The target was a HIT domain-containing protein with the sequence: MSTFQLAPELVRDCIELTDWPLCKLLLLNDSQYPWFILVPRVSGMREIIDLSAEQQQLFWQESAQLSHLIKAVFNPHKLNVAALGNMVPQLHVHHIARFEHDAAWPKPVWGLLPPIPYSDQQIAEIKQALDI

The starting antibody Fv, numbered sequentially along its heavy (HC) and light (LC) chains, was: VH: QVQLVQSGAEVKKPGASVKVSCKASGYTFLDHNIHWVRQAPGQGLEWVGWIILYRGRAFYAQKFRGRVTMTRDTSISTAYMELSRLRSDDTAVYYCARMIVMGFGRRGGDAPWGRGTLVTVSS VL: QAVLTQPPSVSGAPGQRVTISCTGSSSNIEAEGIVHWYQQLPGTAPKLLIYEKNPWSSGVPDRFSGSKSGTSASLAITGLQAEDEADYYCQSYDVSLREVVFGGGTQLTVL

Modelled complex:
């Protein structure tokens, strides 16, 4: 019936990395932060609780997998994991590696600085390091 | 205290295999990757490969593919590197290390190296 | 043999400035934009000295610094001291090889 489509704002602002069983994995195109987004590929979802119980379990498994990979590859001081959605209501969950020396520390990264795009070679390196 | 403790020196004949261990302590073992680097006497550093400990998946430098295997035992926080079909030019100190490869990293954090394991291959 | 090229040796007198070059290619230093530097004292394991441009930790003096332009990088040591006598290695990542790559090493002698 309904076909999942990634929200236009996410298409514009993100690099599509891969599809996992439930989520599309995105990289926010701002090289100042290792900023990943999971989007459950289910049409019409706005909140995590809109997913079925089985889908919620799979979402958390994929979120945990991503979080472990981010820690292993980037060695952050902290992860920021959040679902906002005020401007883009399609369910999407941010996973952001934070460092005490990053451009926004200690503030949230949203709306603080203009983005600096990744190069194609940086994107390839990230995909290789995350094994995706 | 964060540290990597390696197994002792080994003497091997050509054609044999060697397995070097690297025991981690002071941090969450699966949260970091382990690299292996060797240094022949009087020579420079040579990257052998790395293992993504969380997945147990290893990546090897082209020079060593087919002869090296990197594994881990999560129950004892230990990584291993096994090198087979040894030749005299495999004589080197073998280091395990947590290295920073990408431009991101927690500055001032730990980037430990083991003290090295001398492997001598002599006929 | 080494993917990154360093001079085999460099020397300087105490108090002087020395630089150690590291030349790579479009598939590593230029593409990646990231170069780290290691110091190796005799009989010891290497230790991370420079993370990209800056000292890795507070134990590394500010007189050590890194720079990068195009396919090349440089380690600068100002106010050279006797304890700086060591081997120095640059390190990058090569996207085409999919490998961590090192320079051949530079032996620094303090005269």
């Amino acid at each position: 019936m309904s076909t999942f489509q990634l929200a236009p704002e996410l298409v514009r602002d993100c690099i599509e990395l891969t599809d996992w069983p439930l989520c599309k994995l995105l990289l926010l195109n701002d090289s100042q932060y290792p900023w990943f987004i999971l989007v459950p590929r289910v049409s019409g979802m706005r909140e995590i609780i809109d997913l079925s119980a089985e889908q919620q379990q799979l979402f958390w498994q994929e979120s945990a997998q991503l979080s472990h990979l981010i820690k292993a590859v980037f060695n952050p001081h902290k992860l920021n994991v959040a679902a906002l959605g005020n401007m883009v209501p399609q369910l999407h969950v941010h996973h952001i590696a934070r460092f005490e020396h990053d451009a926004a520390w200690p503030k949230p990264v949203w709306g603080l600085l203009p983005p600096i795009p990744y190069s194609d070679q940086q994107i390839a390196e990230i995909k290789q390091a995350l094994d995706i | 205290q964060v540290q990597l403790v390696q197994s002792g020196a080994e003497v091997k004949k050509p054609g044999a295999s060697v397995k070097v261990s690297c025991k981690a302590s002071g941090y969450t073992f699966l949260d970091h990757n382990i690299h292996w680097v060797r240094q022949a006497p009087g020579q420079g550093l040579e990257w052998v490969g790395w293992i993504i400990l969380y997945r147990g998946r290893a990546f090897y430098a082209q020079k060593f593919r087919g002869r090296v295997t990197m594994t881990r035992d999560t129950s004892i926080s230990t990584a291993y590197m096994e090198l087979s079909r040894l030749r005299s030019d495999d004589t080197a100190v073998y280091y395990c290390a947590r290295m920073i490869v990408m431009g991101f990293g927690r500055r001032g954090g730990d980037a430990p190296w083991g003290r090295g394991t001398l492997v001598t291959v002599s006929s | 043999q080494a993917v990154l090229t360093q001079p085999p040796s460099v020397s300087g007198a105490p108090g002087q400035r020395v630089t150690i070059s590291c030349t790579g290619s479009s598939s590593n230093i230029e593409a990646e934009g990231i170069v780290h530097w290691y110091q190796q004292l005799p009989g010891t394991a290497p230790k991370l000295l420079i993370y990209e441009k800056n000292p890795w930790s507070s134990g590394v003096p500010d007189r050590f610094s890194g720079s990068k332009s195009g396919t090349s990088a440089s380690l600068a040591i100002t106010g050279l001291q006797a304890e700086d006598e060591a081997d120095y290695y640059c390190q990058s990542y090569d996207v085409s090889l999919r490998e961590v790559v090192f320079g051949g090493g530079t032996q620094l002698t303090v005269l």

All structures and rankings reflect how a prediction model saw the interface, and none came from an experiment.

The first design carried asparagine in place of HC Val101 and tyrosine in place of both HC Arg106 and LC Glu32, and it ranked worse than the starting Fv, which served as the template. The substitutions made one CDR-H3 position polar and exchanged two charges, in CDR-H3 and CDR-L1, for aromatic rings. Neither Fv was placed reliably on the target, so contacts could not explain the difference.

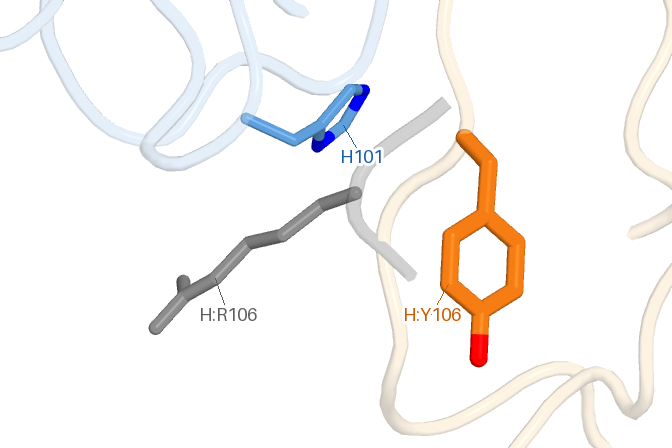
Tyrosine (orange) in place of HC Arg106 (gray) near target His101 (blue), with the template laid onto the new pose. In every panel, a dashed line is a polar contact in that particular model; a bond that most other predictions lack is treated as absent in the text.

Alanine in place of HC Asp31, together with proline in place of HC Asn33, ranked worse. Alanine removed a negative charge from CDR-H1, while proline restricted the backbone and took away an amide hydrogen. The binding mode remained uncertain, and the two effects could not be separated.

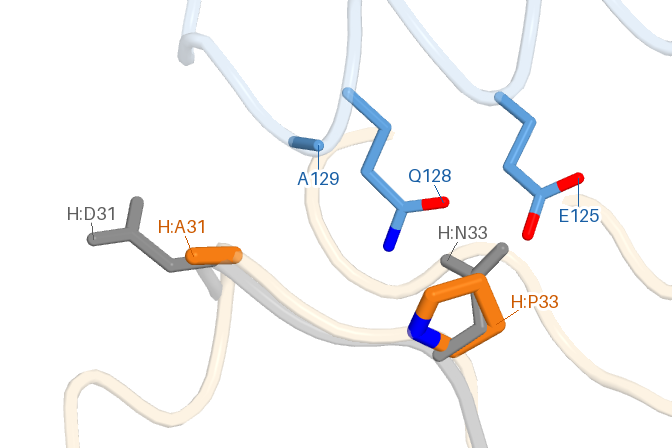
Alanine and proline in place of HC Asp31 and Asn33, with target Glu125, Gln128 and Ala129 and the template laid onto the new pose.

Glutamate in place of HC Met102 lowered the ranking. No dependable contacts were available, but a single change from a hydrophobic to a charged side chain suggested that this CDR-H3 position tolerated a carboxylate poorly.

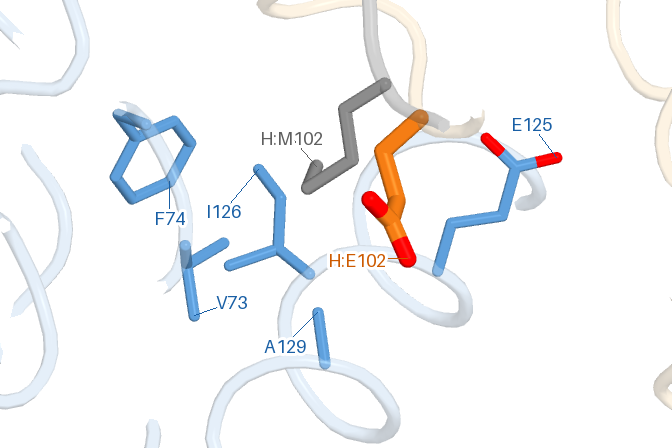
Glutamate in place of HC Met102, with target Val73, Phe74, Glu125, Ile126 and Ala129.

With arginine in place of HC Phe104, the design ranked worse than the template. A flat, nonpolar ring in CDR-H3 had become a long, flexible cation, but without a settled pose the cause was unclear.

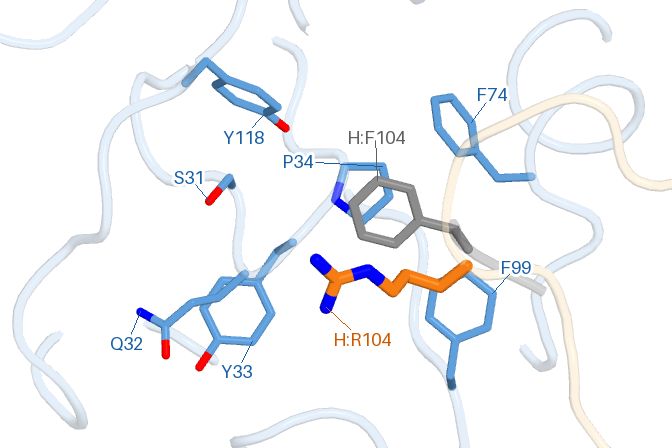
Arginine in place of HC Phe104, with target Ser31 to Pro34, Phe74, Phe99 and Tyr118.

A design with leucine in place of both HC Val101 and HC Phe104 ranked worse. Both positions stayed hydrophobic, the first growing larger and the second losing its ring. The Fv still had no well-defined position on the target.

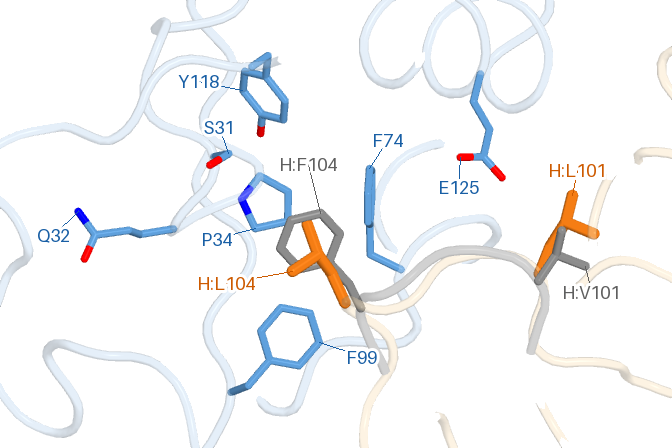
Leucine in place of HC Val101 and Phe104, with target residues including Pro34, Phe74, Phe99, Tyr118 and Glu125.

Glycine in place of HC Phe104, tyrosine in place of LC Ala31 and phenylalanine in place of LC Glu32 together ranked below the template. CDR-H3 lost a ring and gained backbone freedom, while CDR-L1 acquired two rings. The modelled complex was too uncertain to show which change mattered.

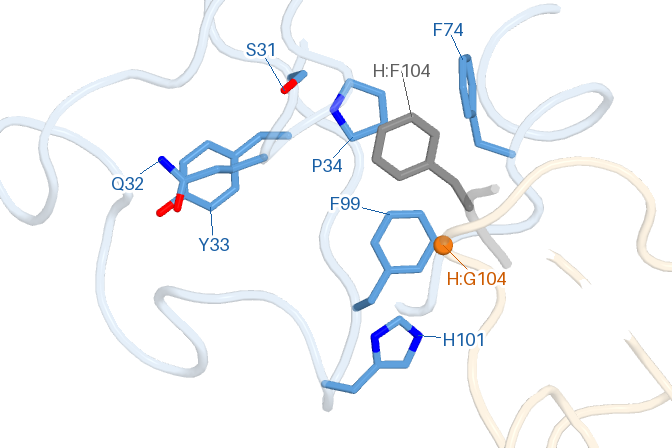
Glycine in place of HC Phe104, with target Ser31 to Pro34, Phe74, Phe99 and His101.

The combination of methionine in place of HC Arg55, tyrosine in place of HC Met102 and asparagine in place of HC Arg107 ranked worse. It removed two positive charges and added a bulky ring to CDR-H3, again without interpretable contacts. The starting Fv remained the template.

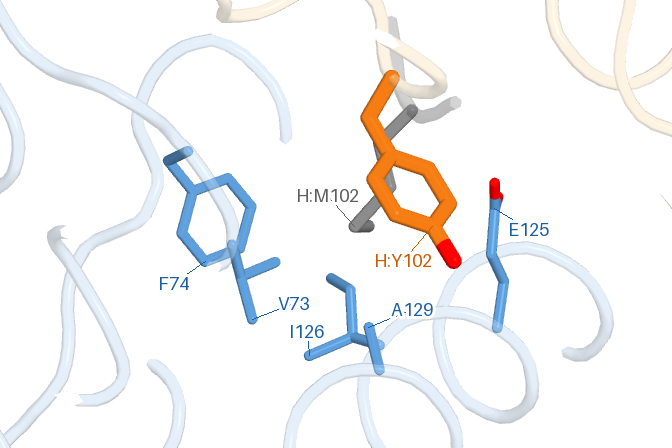
Tyrosine in place of HC Met102, with target Val73, Phe74, Glu125, Ile126 and Ala129.

Isoleucine in place of HC Val101, paired with leucine in place of HC Met102, ranked far better, and this design became the template. Unlike its parent, it adopted a well-defined pose. HC Ile101 rested against target Ala129, and HC Leu102 lay among target Val73, Phe74, Glu125, Ile126 and Ala129, a largely nonpolar patch of helical residues. Leucine is compact and less flexible than methionine, and it plausibly fitted this patch better. That reading also agreed with the poorer rankings of the designs carrying charged glutamate or bulky tyrosine there, although the gain could not be assigned to either substitution alone.

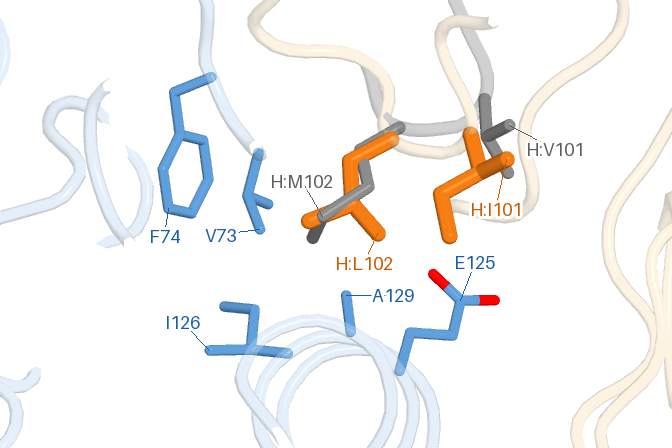
Isoleucine and leucine in place of HC Val101 and Met102, with target Val73, Phe74, Glu125, Ile126 and Ala129.

With phenylalanine in place of HC Tyr54 and aspartate in place of LC Ala31, the design ranked far worse and lost its defined pose. In the template, HC Tyr54 of CDR-H2 lay against target Gln65 and His68, and LC Ala31 only grazed target Gln121. The tyrosine hydroxyl may have suited its polar neighbors, or a new charge may have been unwelcome at the edge of the interface.

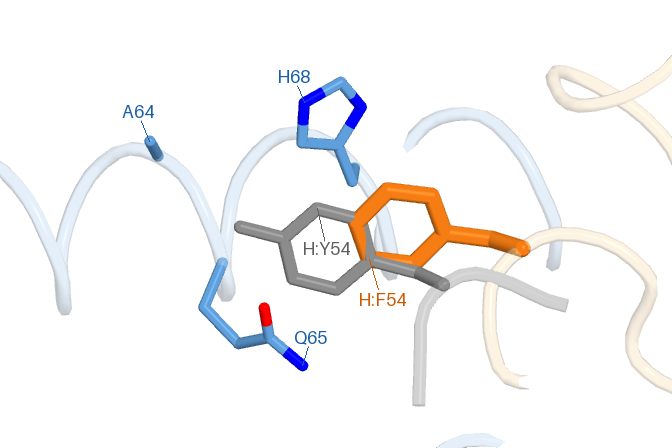
Phenylalanine in place of HC Tyr54, with target Ala64, Gln65 and His68.

Proline in place of LC Ile29 ranked better and was carried forward in the template. Neither residue made a persistent contact with the target, and nearby LC Glu32 ceased to pack against target Gln122. The contacts therefore did not explain the gain, which may have reflected a change in the shape or rigidity of CDR-L1.

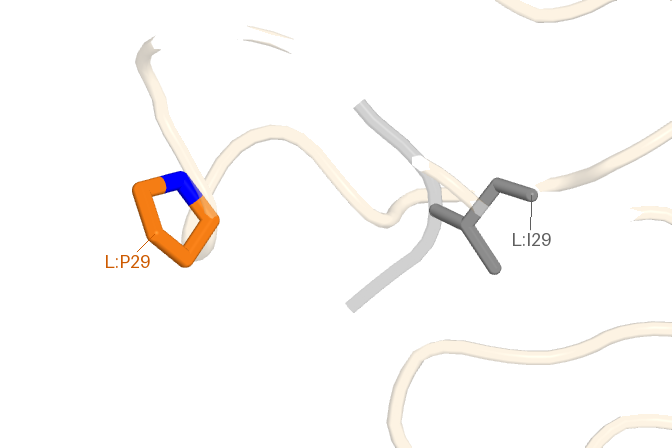
Proline in place of LC Ile29, with the template laid onto the new pose and no target residue close enough to be drawn.

A design combining lysine in place of HC Leu30, asparagine in place of HC Asp31 and aspartate in place of LC Tyr93 ranked far worse and could no longer be placed reliably. HC Leu30 had only brushed target His68, but HC Asp31 had formed a hydrogen bond to that histidine, a salt bridge with target Lys71 and a backbone hydrogen bond with target Ala72. In CDR-L3, LC Tyr93 had packed against target Gln128 and hydrogen-bonded to it. Neutralizing the aspartate and adding a lysine beside it probably disfavored the approach to target Lys71, though loss of the tyrosine could have mattered as much.

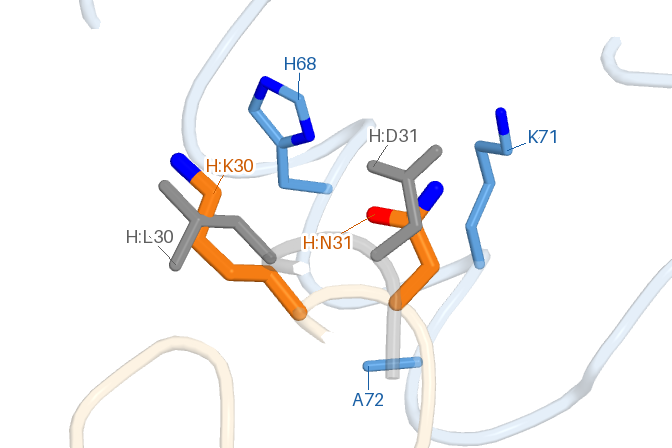
Lysine and asparagine in place of HC Leu30 and Asp31, with target His68, Lys71 and Ala72.

Glycine in place of HC Phe59 ranked worse. The CDR-H2 ring had rested on target Asp131, whereas glycine made no lasting contact, and the packing of LC Tyr93 against target Gln128 was also lost. New contacts from HC Arg55 to target Leu69 and from HC Phe104 to target Tyr118 apparently did not compensate. The ring probably helped to seat the Fv against the target's C-terminal end.

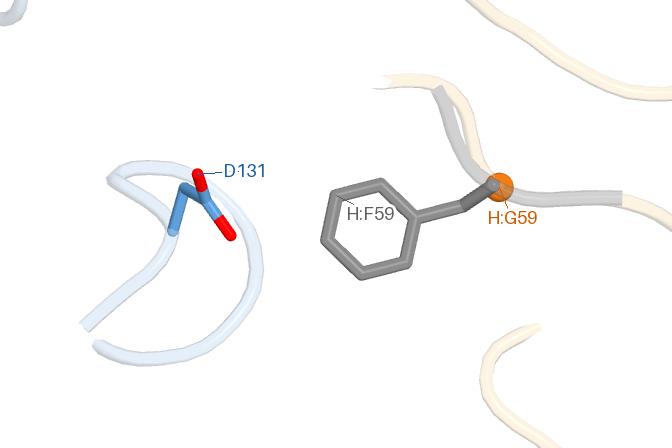
Glycine in place of HC Phe59, with target Asp131.

Isoleucine in place of HC Gly105 left the ranking essentially unchanged and was not retained. Glycine had made only glancing contact with target Phe74, Phe99 and His101, while isoleucine packed against target Pro34 and Phe99. HC Phe104, however, lost those same two partners and met target Tyr118 and Gln122 instead, and HC Ile101 regained packing against target Ala129. The added bulk seemed mostly to redistribute contacts within CDR-H3.

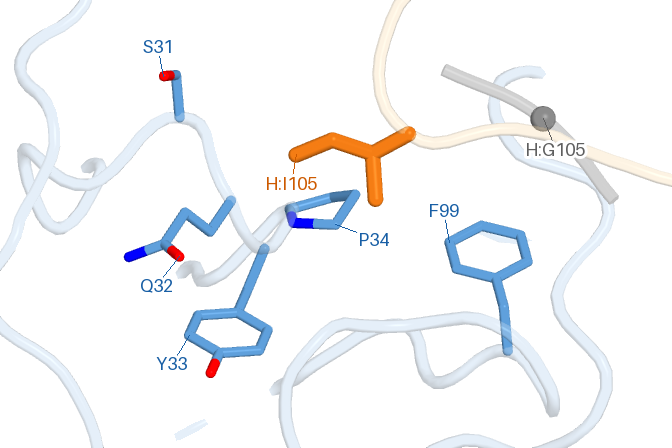
Isoleucine in place of HC Gly105, with target Ser31 to Pro34 and Phe99 and the template laid onto the new pose.

Lysine in place of HC Asp31 and histidine in place of HC Tyr54 gave a design that ranked far worse, with no reliable pose. The first reversed the charge that had paired with target Lys71, and the second put a smaller, more polar ring where tyrosine had met target Gln65 and His68. Repulsion between the lysines was a plausible cause, but neither substitution was examined alone.

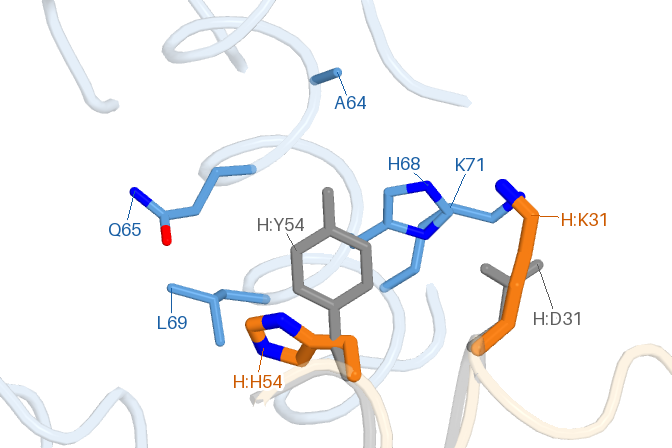
Lysine and histidine in place of HC Asp31 and Tyr54, laid onto the template's pose, with target Ala64, Gln65, His68, Leu69 and Lys71.

The design with methionine in place of HC Ile34, lysine in place of HC Arg55 and glutamine in place of HC Phe104 ranked better and became the template. HC position 34 had no persistent target contact before or after. HC Lys55 kept the arginine's salt bridge with target Asp131 and its hydrogen bond to that residue's backbone, and added packing against target Leu69.

HC Phe104 had lain against target Ser31, Tyr33, Pro34, Phe74 and Phe99. Glutamine retained the packing with Pro34 and Phe74, reached target Tyr118, and hydrogen-bonded to both Tyr118 and the Ser31 backbone. Further along CDR-H3, the backbones of HC Arg106 and Arg107 gained hydrogen bonds to the target's Phe74 backbone and His101, respectively. A neutral amide may have satisfied polar groups around this aromatic pocket that phenylalanine could not, but the three substitutions were ranked only together.

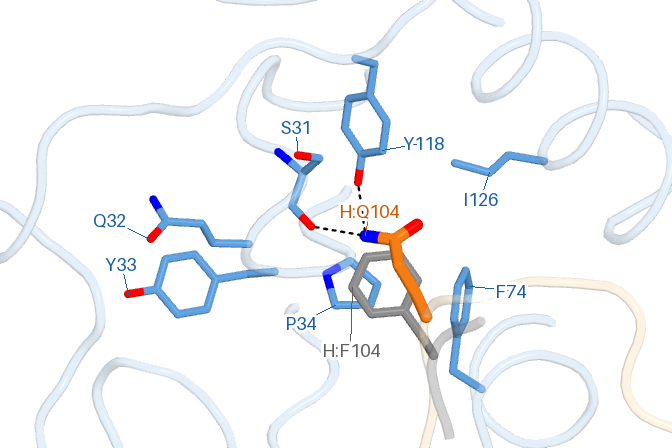
Glutamine in place of HC Phe104, with target Ser31 to Pro34, Phe74, Tyr118 and Ile126.

This design was the best overall, ranking far better than the starting Fv and having a confidently predicted interface. Its sequence was: VH: QVQLVQSGAEVKKPGASVKVSCKASGYTFLDHNMHWVRQAPGQGLEWVGWIILYKGRAFYAQKFRGRVTMTRDTSISTAYMELSRLRSDDTAVYYCARMIILGQGRRGGDAPWGRGTLVTVSS VL: QAVLTQPPSVSGAPGQRVTISCTGSSSNPEAEGIVHWYQQLPGTAPKLLIYEKNPWSSGVPDRFSGSKSGTSASLAITGLQAEDEADYYCQSYDVSLREVVFGGGTQLTVL

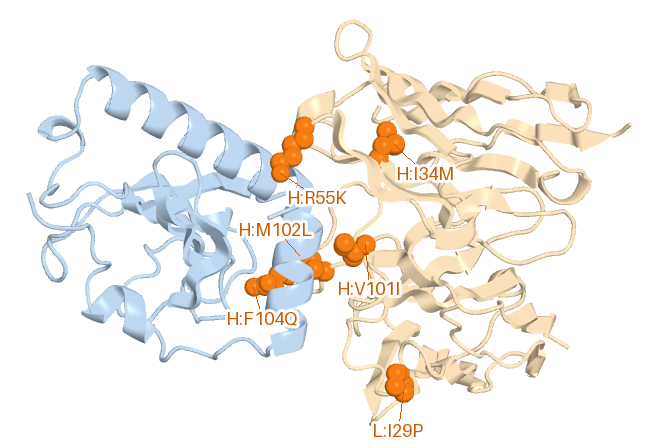
The whole final complex, with the target pale blue, the Fv pale orange and side chains that differ from the start as orange spheres.

Overall, the predictions favored a hydrophobic center in CDR-H3, with HC Ile101 against target Ala129 and a compact aliphatic residue, HC Leu102, on the patch around target Val73, Phe74 and Ile126. Beside it, the best design used a neutral hydrogen-bonding side chain at HC position 104 and the backbone of HC residues 105 to 107, where a larger side chain at 105 brought no benefit. Around this center, the predictions favored complementary charges, with HC Asp31 facing target Lys71 and HC Lys55 and Arg57 facing target Asp131. They also favored keeping the aromatic residues HC Tyr54, HC Phe59 and LC Tyr93, and placing proline at LC position 29, outside the direct contacts.

The predictions disfavored glycine at HC position 59 and, in the starting Fv, glutamate at HC 102 or arginine at HC 104. The largest losses came in designs that altered HC Asp31 or Tyr54, always alongside other substitutions, so the rankings favored leaving both intact without establishing the contribution of either.